# Fitting a nanobody to a thioesterase-like protein

How can a binder cover exposed hydrophobic side chains while also accommodating the acids and lysines around them? This is the problem posed by a site on a fluoroacetyl-CoA-specific thioesterase-like domain-containing protein from Bacteroidota.

Target: MEIGKKLIIEKLVKESDTAAYYGSGFLHVFATPAMIALMEQSAHLLAKFSLTDTQDTVGIEVNVKHTRATPLGAKVYAEAELVAIDGKKLTFKVKAFDDSGSIGEGTHIRYIINPSKYMDRLS

Starting nanobody: QVQLQESGGGLVQAGGSLRLSCAASGFTSEILLTGWYRQAPGKEREFVAAINFDGTTGYADSVKGRFTISRDNAKNTVYLQMNSLKPEDTAVYYCAAEEKGSRGSSRYWGQGTQVTVSS

Folding the sequences together gives this model.
Amino acid sequence: MEIGKKLIIEKLVKESDTAAYYGSGFLHVFATPAMIALMEQSAHLLAKFSLTDTQDTVGIEVNVKHTRATPLGAKVYAEAELVAIDGKKLTFKVKAFDDSGSIGEGTHIRYIINPSKYMDRLS
Amino acid sequence: QVQLQESGGGLVQAGGSLRLSCAASGFTSEILLTGWYRQAPGKEREFVAAINFDGTTGYADSVKGRFTISRDNAKNTVYLQMNSLKPEDTAVYYCAAEEKGSRGSSRYWGQGTQVTVSS
């Protein structure tokens, strides 16, 4: 696992990604929680590709701004960059954008876990 | 028995195209993620492209714009369309899939298919 690695993922904004669908607003635009989910998905996958078959990560912090709206049906992107490793703690810089430019950015923190052991502690 | 079978590799000239297939069988639960990785001689295995259960795709910078990942759910098959191939794309290409489990996921690997791009 290497600091400076990046992953960009993309999707189309579906109705289920809108604020109206989430109930976080009444407009049919890309919801802030959906942008956060896409950013987190990018960071999760970036880490997962470098981890062993018995490792995964869980998110513990999201600190982002959503700075511009994107309409239903438009393409959106999220980029995660691994910027720090402290034991099991992974810190990511996360960005989101559409074809017109930046729509959000911030930081995201994930912890490396063993899924089986992690799930056992919840029971 | 879970199996991932890659096909479509071979020898191609630079600038050419190949389409890799990854056929999945024996899975009893949802496949959450299917991806392609590659390993060139003397190098570590590296991520190439992936498609998530919701259709979200991701690509390594070195292949973005040239490679396209897609999925045919009816055939349980994921494809990697490789266009504008370069000699540096020469590698063994591996398919991997994450199967949903009650306590997380399990990753399964195919045996790999050789892609050789001649100059």

Every structure and outcome here comes from computation, and none from an assay. Numbering runs sequentially along each chain, not by an antibody scheme. Each round alters the template, the best design so far.

## Round 1

Suppose D54Y is present in CDR2. Is the nanobody predicted to be a poorer binder?

Result: Yes, a poorer one, so the template stays. Aspartate grazes target K14 and Q41, whereas tyrosine grazes only K14. Removing a negative charge near that lysine may explain the loss.

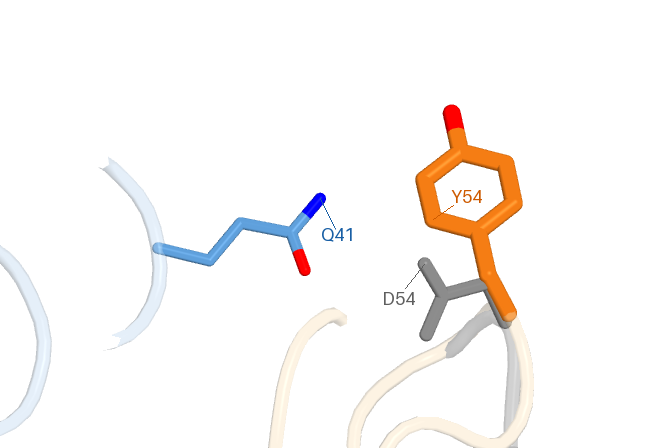
D54Y near target Q41, with the old side chain gray, the new one orange and the target blue. Throughout, dashed lines are the polar contacts of just the one model drawn; a bond that most other predictions lack is treated as absent in the text.

## Round 2

Is the predicted effect of G58V with E98Q on affinity positive, negative or null?

Result: Strongly negative, and no reliable complex emerges. Valine adds bulk where glycine lies against target L7, I8 and I9, while glutamine cannot keep glutamate's salt bridge to target K48. Either could be responsible.

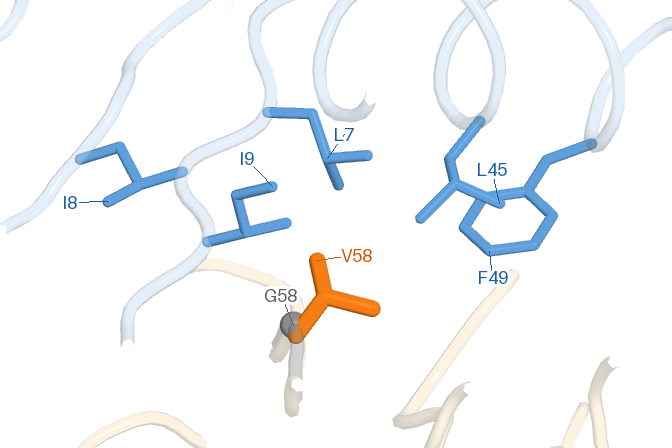
G58V beside target L7, I8, I9, L45 and F49.

## Round 3

How does A50E affect modelled affinity?

Result: Affinity decreases. The CDR2 alanine rests on target F49. The variant's placement is uncertain, but a larger, charged side chain probably suits this hydrophobic spot poorly.

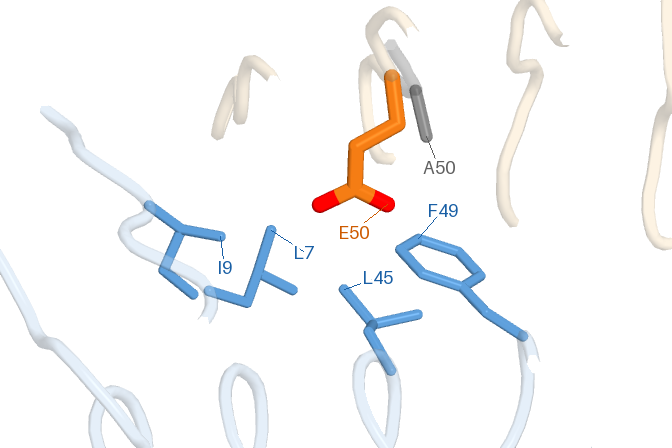
A50E among target L7, I9, L45 and F49.

## Round 4

Is R107I bad news for predicted binding?

Result: Yes, binding suffers badly. The CDR3 arginine hydrogen-bonds to the backbone of target K48, despite their like charges, and packs against target D53 with a salt bridge. Isoleucine's side chain can supply neither polar link, and the variant has no dependable pose.

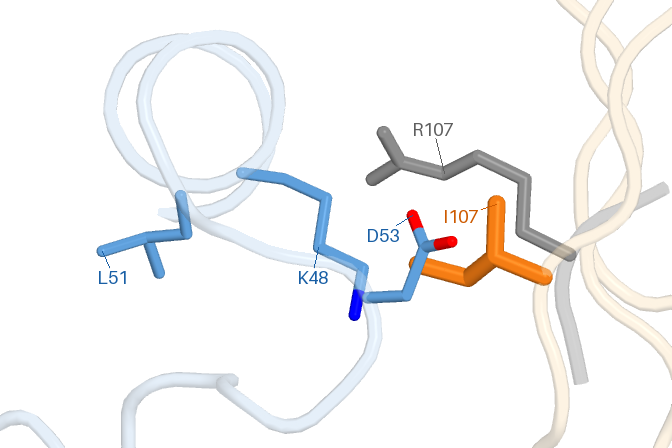
R107I near target K48, L51 and D53.

## Round 5

What would you expect T56R with G58E to do to binding strength?

Result: Probably weaken it greatly. Threonine packs against target I9 and Q41, and glycine skims the strand carrying I9. Long, charged replacements may crowd this surface, though the modelled complex is too uncertain to show it.

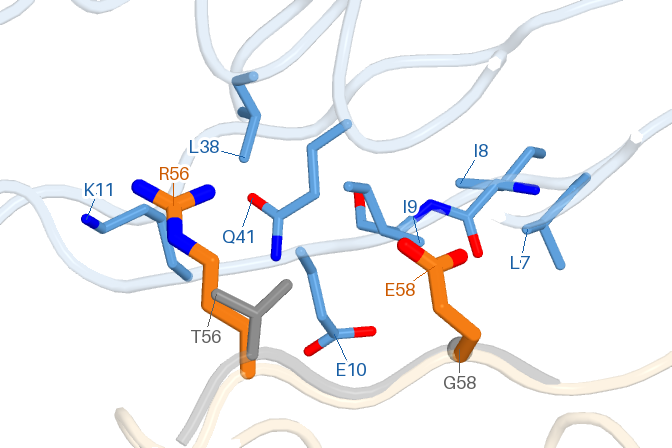
T56R and G58E laid onto the template's pose, near target L7 through K11, L38 and Q41.

## Round 6

Does the variant with A50S and S105L lose or gain predicted affinity?

Result: It loses affinity and cannot be placed reliably. Serine brings a hydroxyl to alanine's nonpolar contact with target F49, while leucine enlarges a residue that only brushes target K48. Their effects cannot be separated.

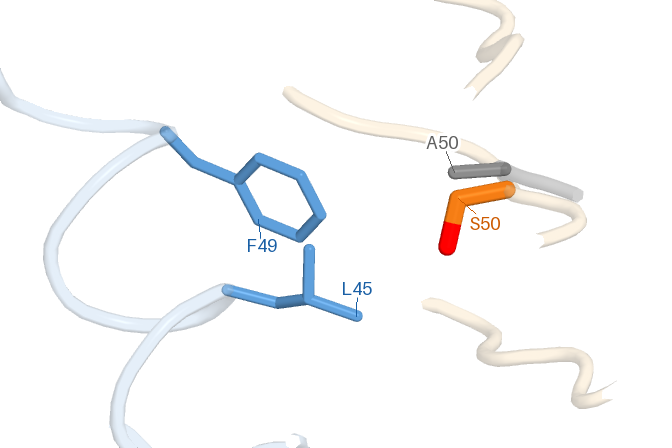
A50S beside target L45 and F49.

## Round 7

Suppose L33I and R103Y are present. Is a poorer binder expected?

Result: Yes, a poorer one. In CDR1, isoleucine keeps contact with target L45 and adds F49, while binder Y59 gains a backbone hydrogen bond to target I8. In CDR3, tyrosine packs against target P115, S116 and M119, but loses arginine's hydrogen bonds to S116 and reduces its salt bridge with target D120 to a hydrogen bond. These losses may outweigh the added contacts.

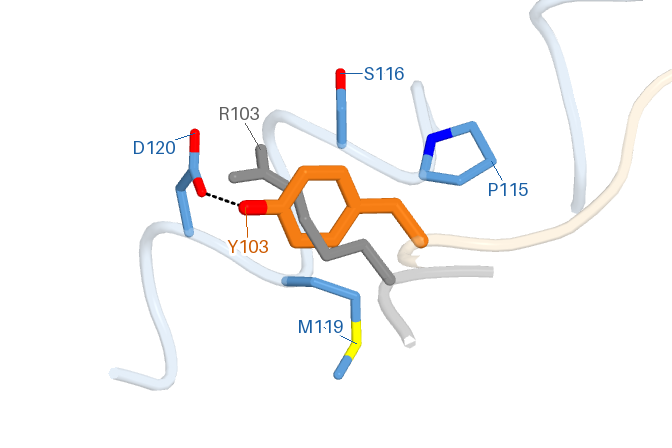
R103Y beside target P115, S116, M119 and D120.

## Round 8

Is the computed effect of E98D with G104Y on affinity positive, negative or null?

Result: Positive, and both substitutions enter the template. Aspartate keeps the salt bridge to target K48. Where glycine scarcely reaches target P115, tyrosine covers P115, S116 and M119, a plausible but unisolated source of the gain. Binder L33 also picks up target K48, while binder R107 loses its salt bridge to target D53.

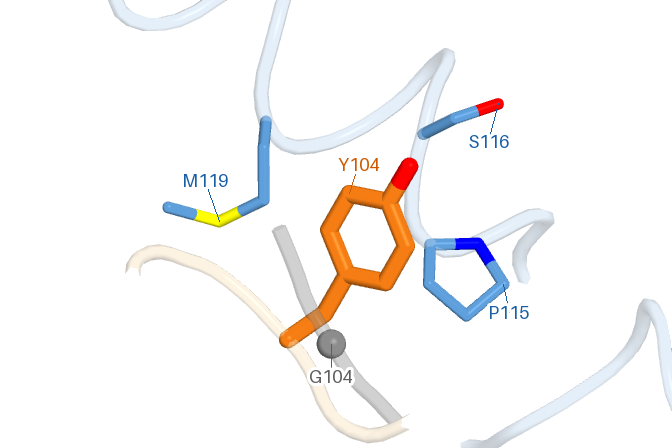
G104Y beside target P115, S116 and M119.

## Round 9

How do D98A and R103Y together affect predicted affinity?

Result: Affinity decreases sharply, with no trustworthy pose. The substitutions remove the charges that pair with target K48 and D120, suggesting that one or both salt bridges help anchor CDR3.

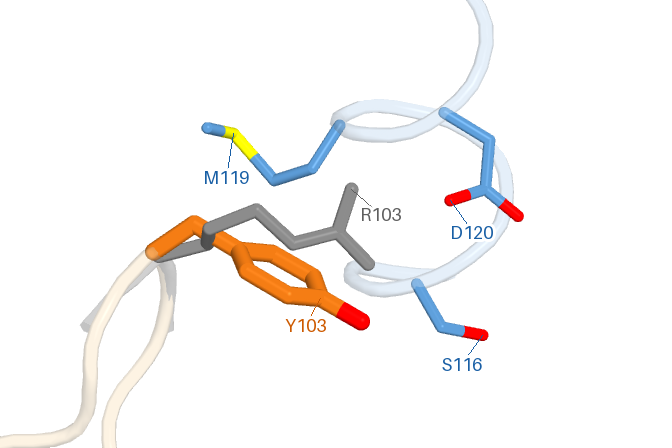
R103Y near target S116, M119 and D120.

## Round 10

Is T57L with Y104L bad news for modelled binding?

Result: Yes, binding suffers. Binder residue 57 keeps its backbone hydrogen bond to target E10, and residue 104 still meets target P115, S116 and M119. These unchanged contacts leave the loss unexplained.

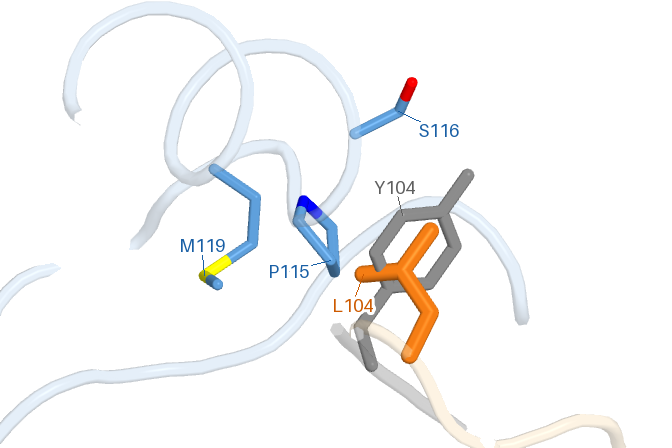
Y104L beside target P115, S116 and M119.

## Round 11

What would you expect N52Q with R107W to do to binding strength?

Result: Probably weaken it greatly. Asparagine grazes target Q41 and L45, glutamine only Q41. Tryptophan lies against target K48, whereas arginine lies against target D53. Binder D98 loses its salt bridge, and binder L33 and T56 lose their packing on target K48 and Q41 respectively, suggesting a wider disturbance.

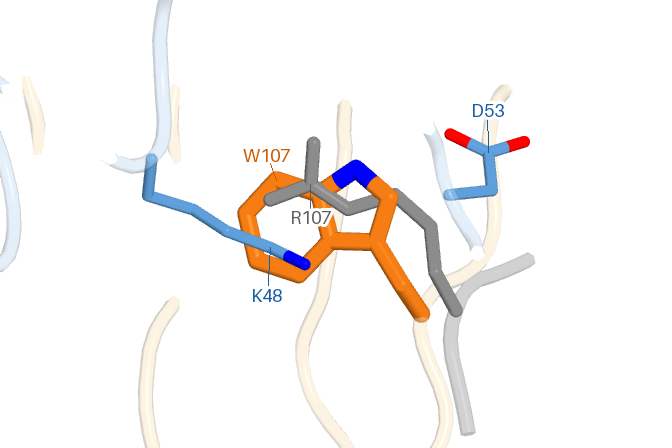
R107W near target K48 and D53.

## Round 12

Does R103Y alone lose or gain predicted affinity relative to the template?

Result: It loses affinity. Tyrosine preserves the packing on target M119 but not the salt bridge to target D120, and binder L33 slips off target K48. Arginine's charge therefore seems to matter.

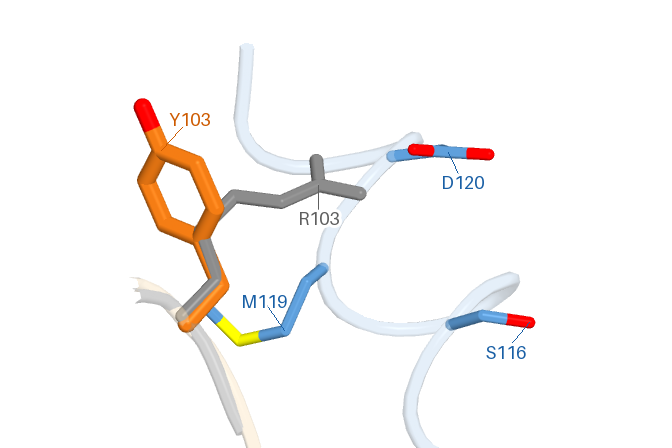
R103Y beside target S116, M119 and D120.

## Round 13

Suppose R103W and Y104T are present. Is a poorer binder predicted?

Result: Yes, a far poorer one, with no settled binding geometry. Tryptophan cannot form a salt bridge with target D120, and threonine offers less surface to target P115, S116 and M119. Both may contribute.

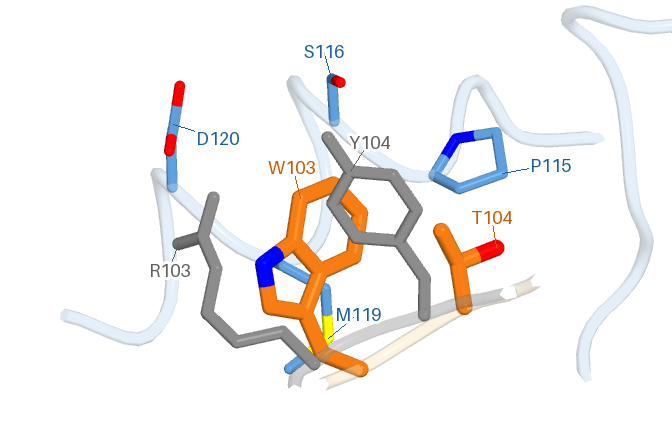
R103W and Y104T near target P115, S116, M119 and D120.

## Round 14

Is the predicted effect of G55D with G58A on affinity positive, negative or null?

Result: Positive, and both join the template. Binder residue 55, previously without a steady contact, forms a salt bridge to target K14. Alanine's methyl group turns a glancing approach to target L7 into packing. Either could supply the gain.

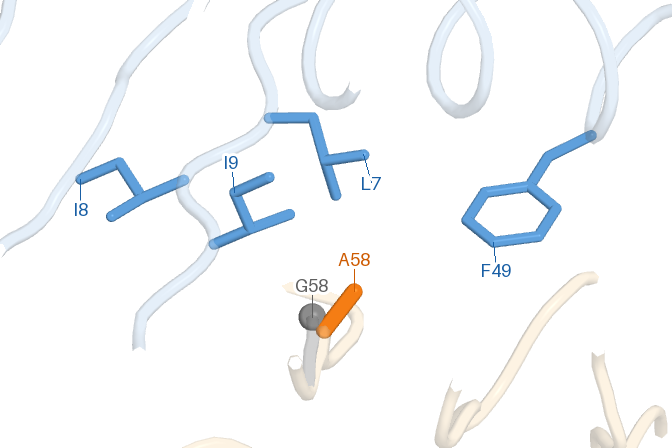
G58A beside target L7, I8, I9 and F49.

## Round 15

How does T57L alone affect computed affinity?

Result: Affinity increases, and the template takes the leucine. The backbone hydrogen bond to target E10 persists, binder D54 gains a hydrogen bond to target Q41, and binder A58 eases off target L7, perhaps because CDR2 resettles. This points to Y104L as the liability in round 10, although the template differs.

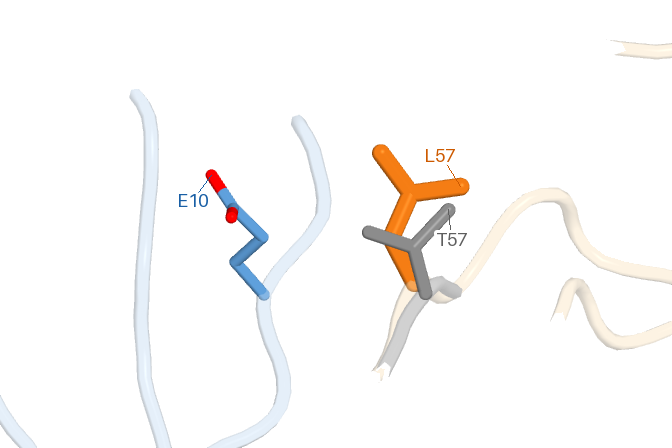
T57L beside target E10.

## Round 16

Is A58W bad news for predicted binding?

Result: Yes, binding suffers severely. Alanine only skims the target strand, whereas tryptophan presses on target L7, I9, Q41 and L45. However, binder L33, D54 and D55 lose their respective links to target K48, Q41 and K14. The large ring probably displaces its neighbours.

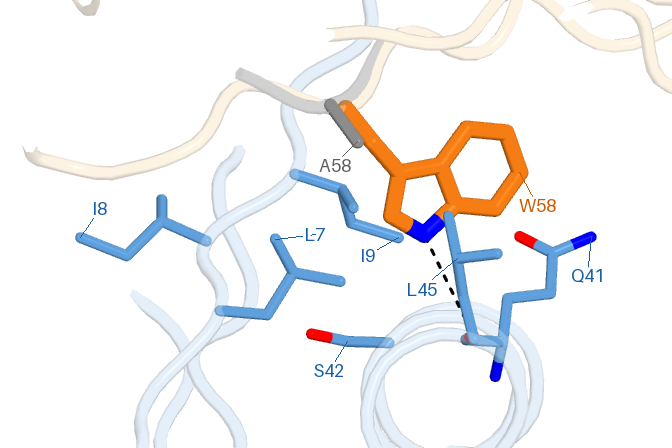
A58W among target L7, I8, I9, Q41, S42 and L45.

## Round 17

What would you expect N52D to do to binding strength?

Result: Probably strengthen it, so it is kept. Asparagine hardly reaches target Q41, but aspartate, a good acceptor, hydrogen-bonds to it. Binder D54 trades its own bond to Q41 for a salt bridge with target K14. These gains apparently outweigh its approach to the like-charged target D17 and the loss of binder L33's packing on target K48.

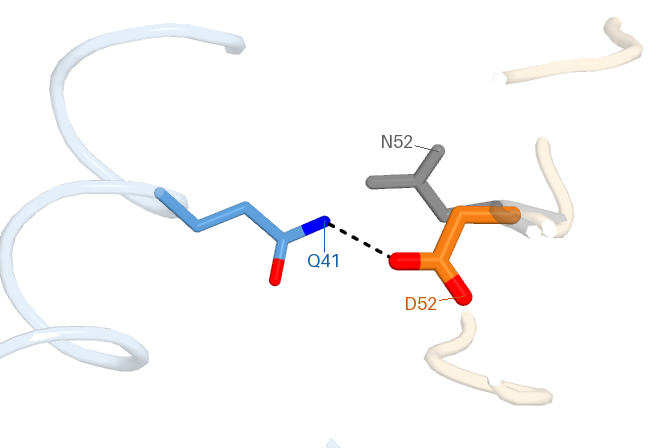
N52D beside target Q41.

## What this target wants

The best design carries N52D, G55D, T57L, G58A, E98D and G104Y, and is predicted to bind far better than the start.

Final nanobody: QVQLQESGGGLVQAGGSLRLSCAASGFTSEILLTGWYRQAPGKEREFVAAIDFDDTLAYADSVKGRFTISRDNAKNTVYLQMNSLKPEDTAVYYCAADEKGSRYSSRYWGQGTQVTVSS

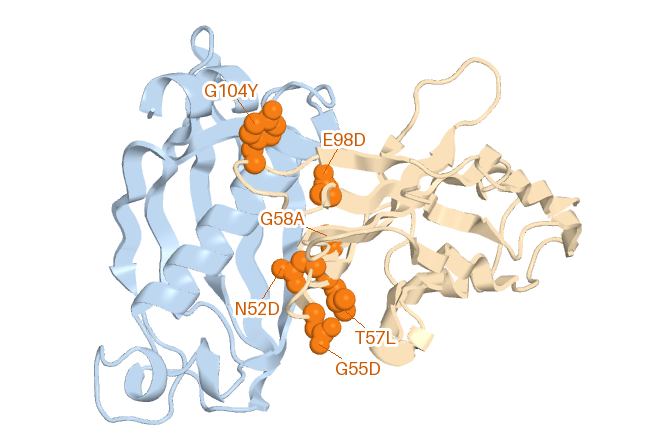
The final complex, with the target pale blue, the binder pale orange and side chains that differ from the start as orange spheres.

In CDR2, the predictions favor aspartates at 52, 54 and 55, facing target Q41, K11 and K14. Binder T56 packs against target I9 and Q41, while leucine at 57 both pairs backbones with target E10 and packs against it. Small alanines suit binder positions 50 and 58, and framework Y37 and F47 cover target F49.

In CDR3, they favor an acid at 98 for target K48, arginine at 103 for target D120, tyrosine at 104 across target P115, S116 and M119, and arginine at 107 against target D53.

They argue against glutamate at binder position 50, bulk at 58, and exchanging the charged residues at 54, 103 or 107 for aromatic or aliphatic ones. Added packing is disfavored here when it comes at the cost of several polar links.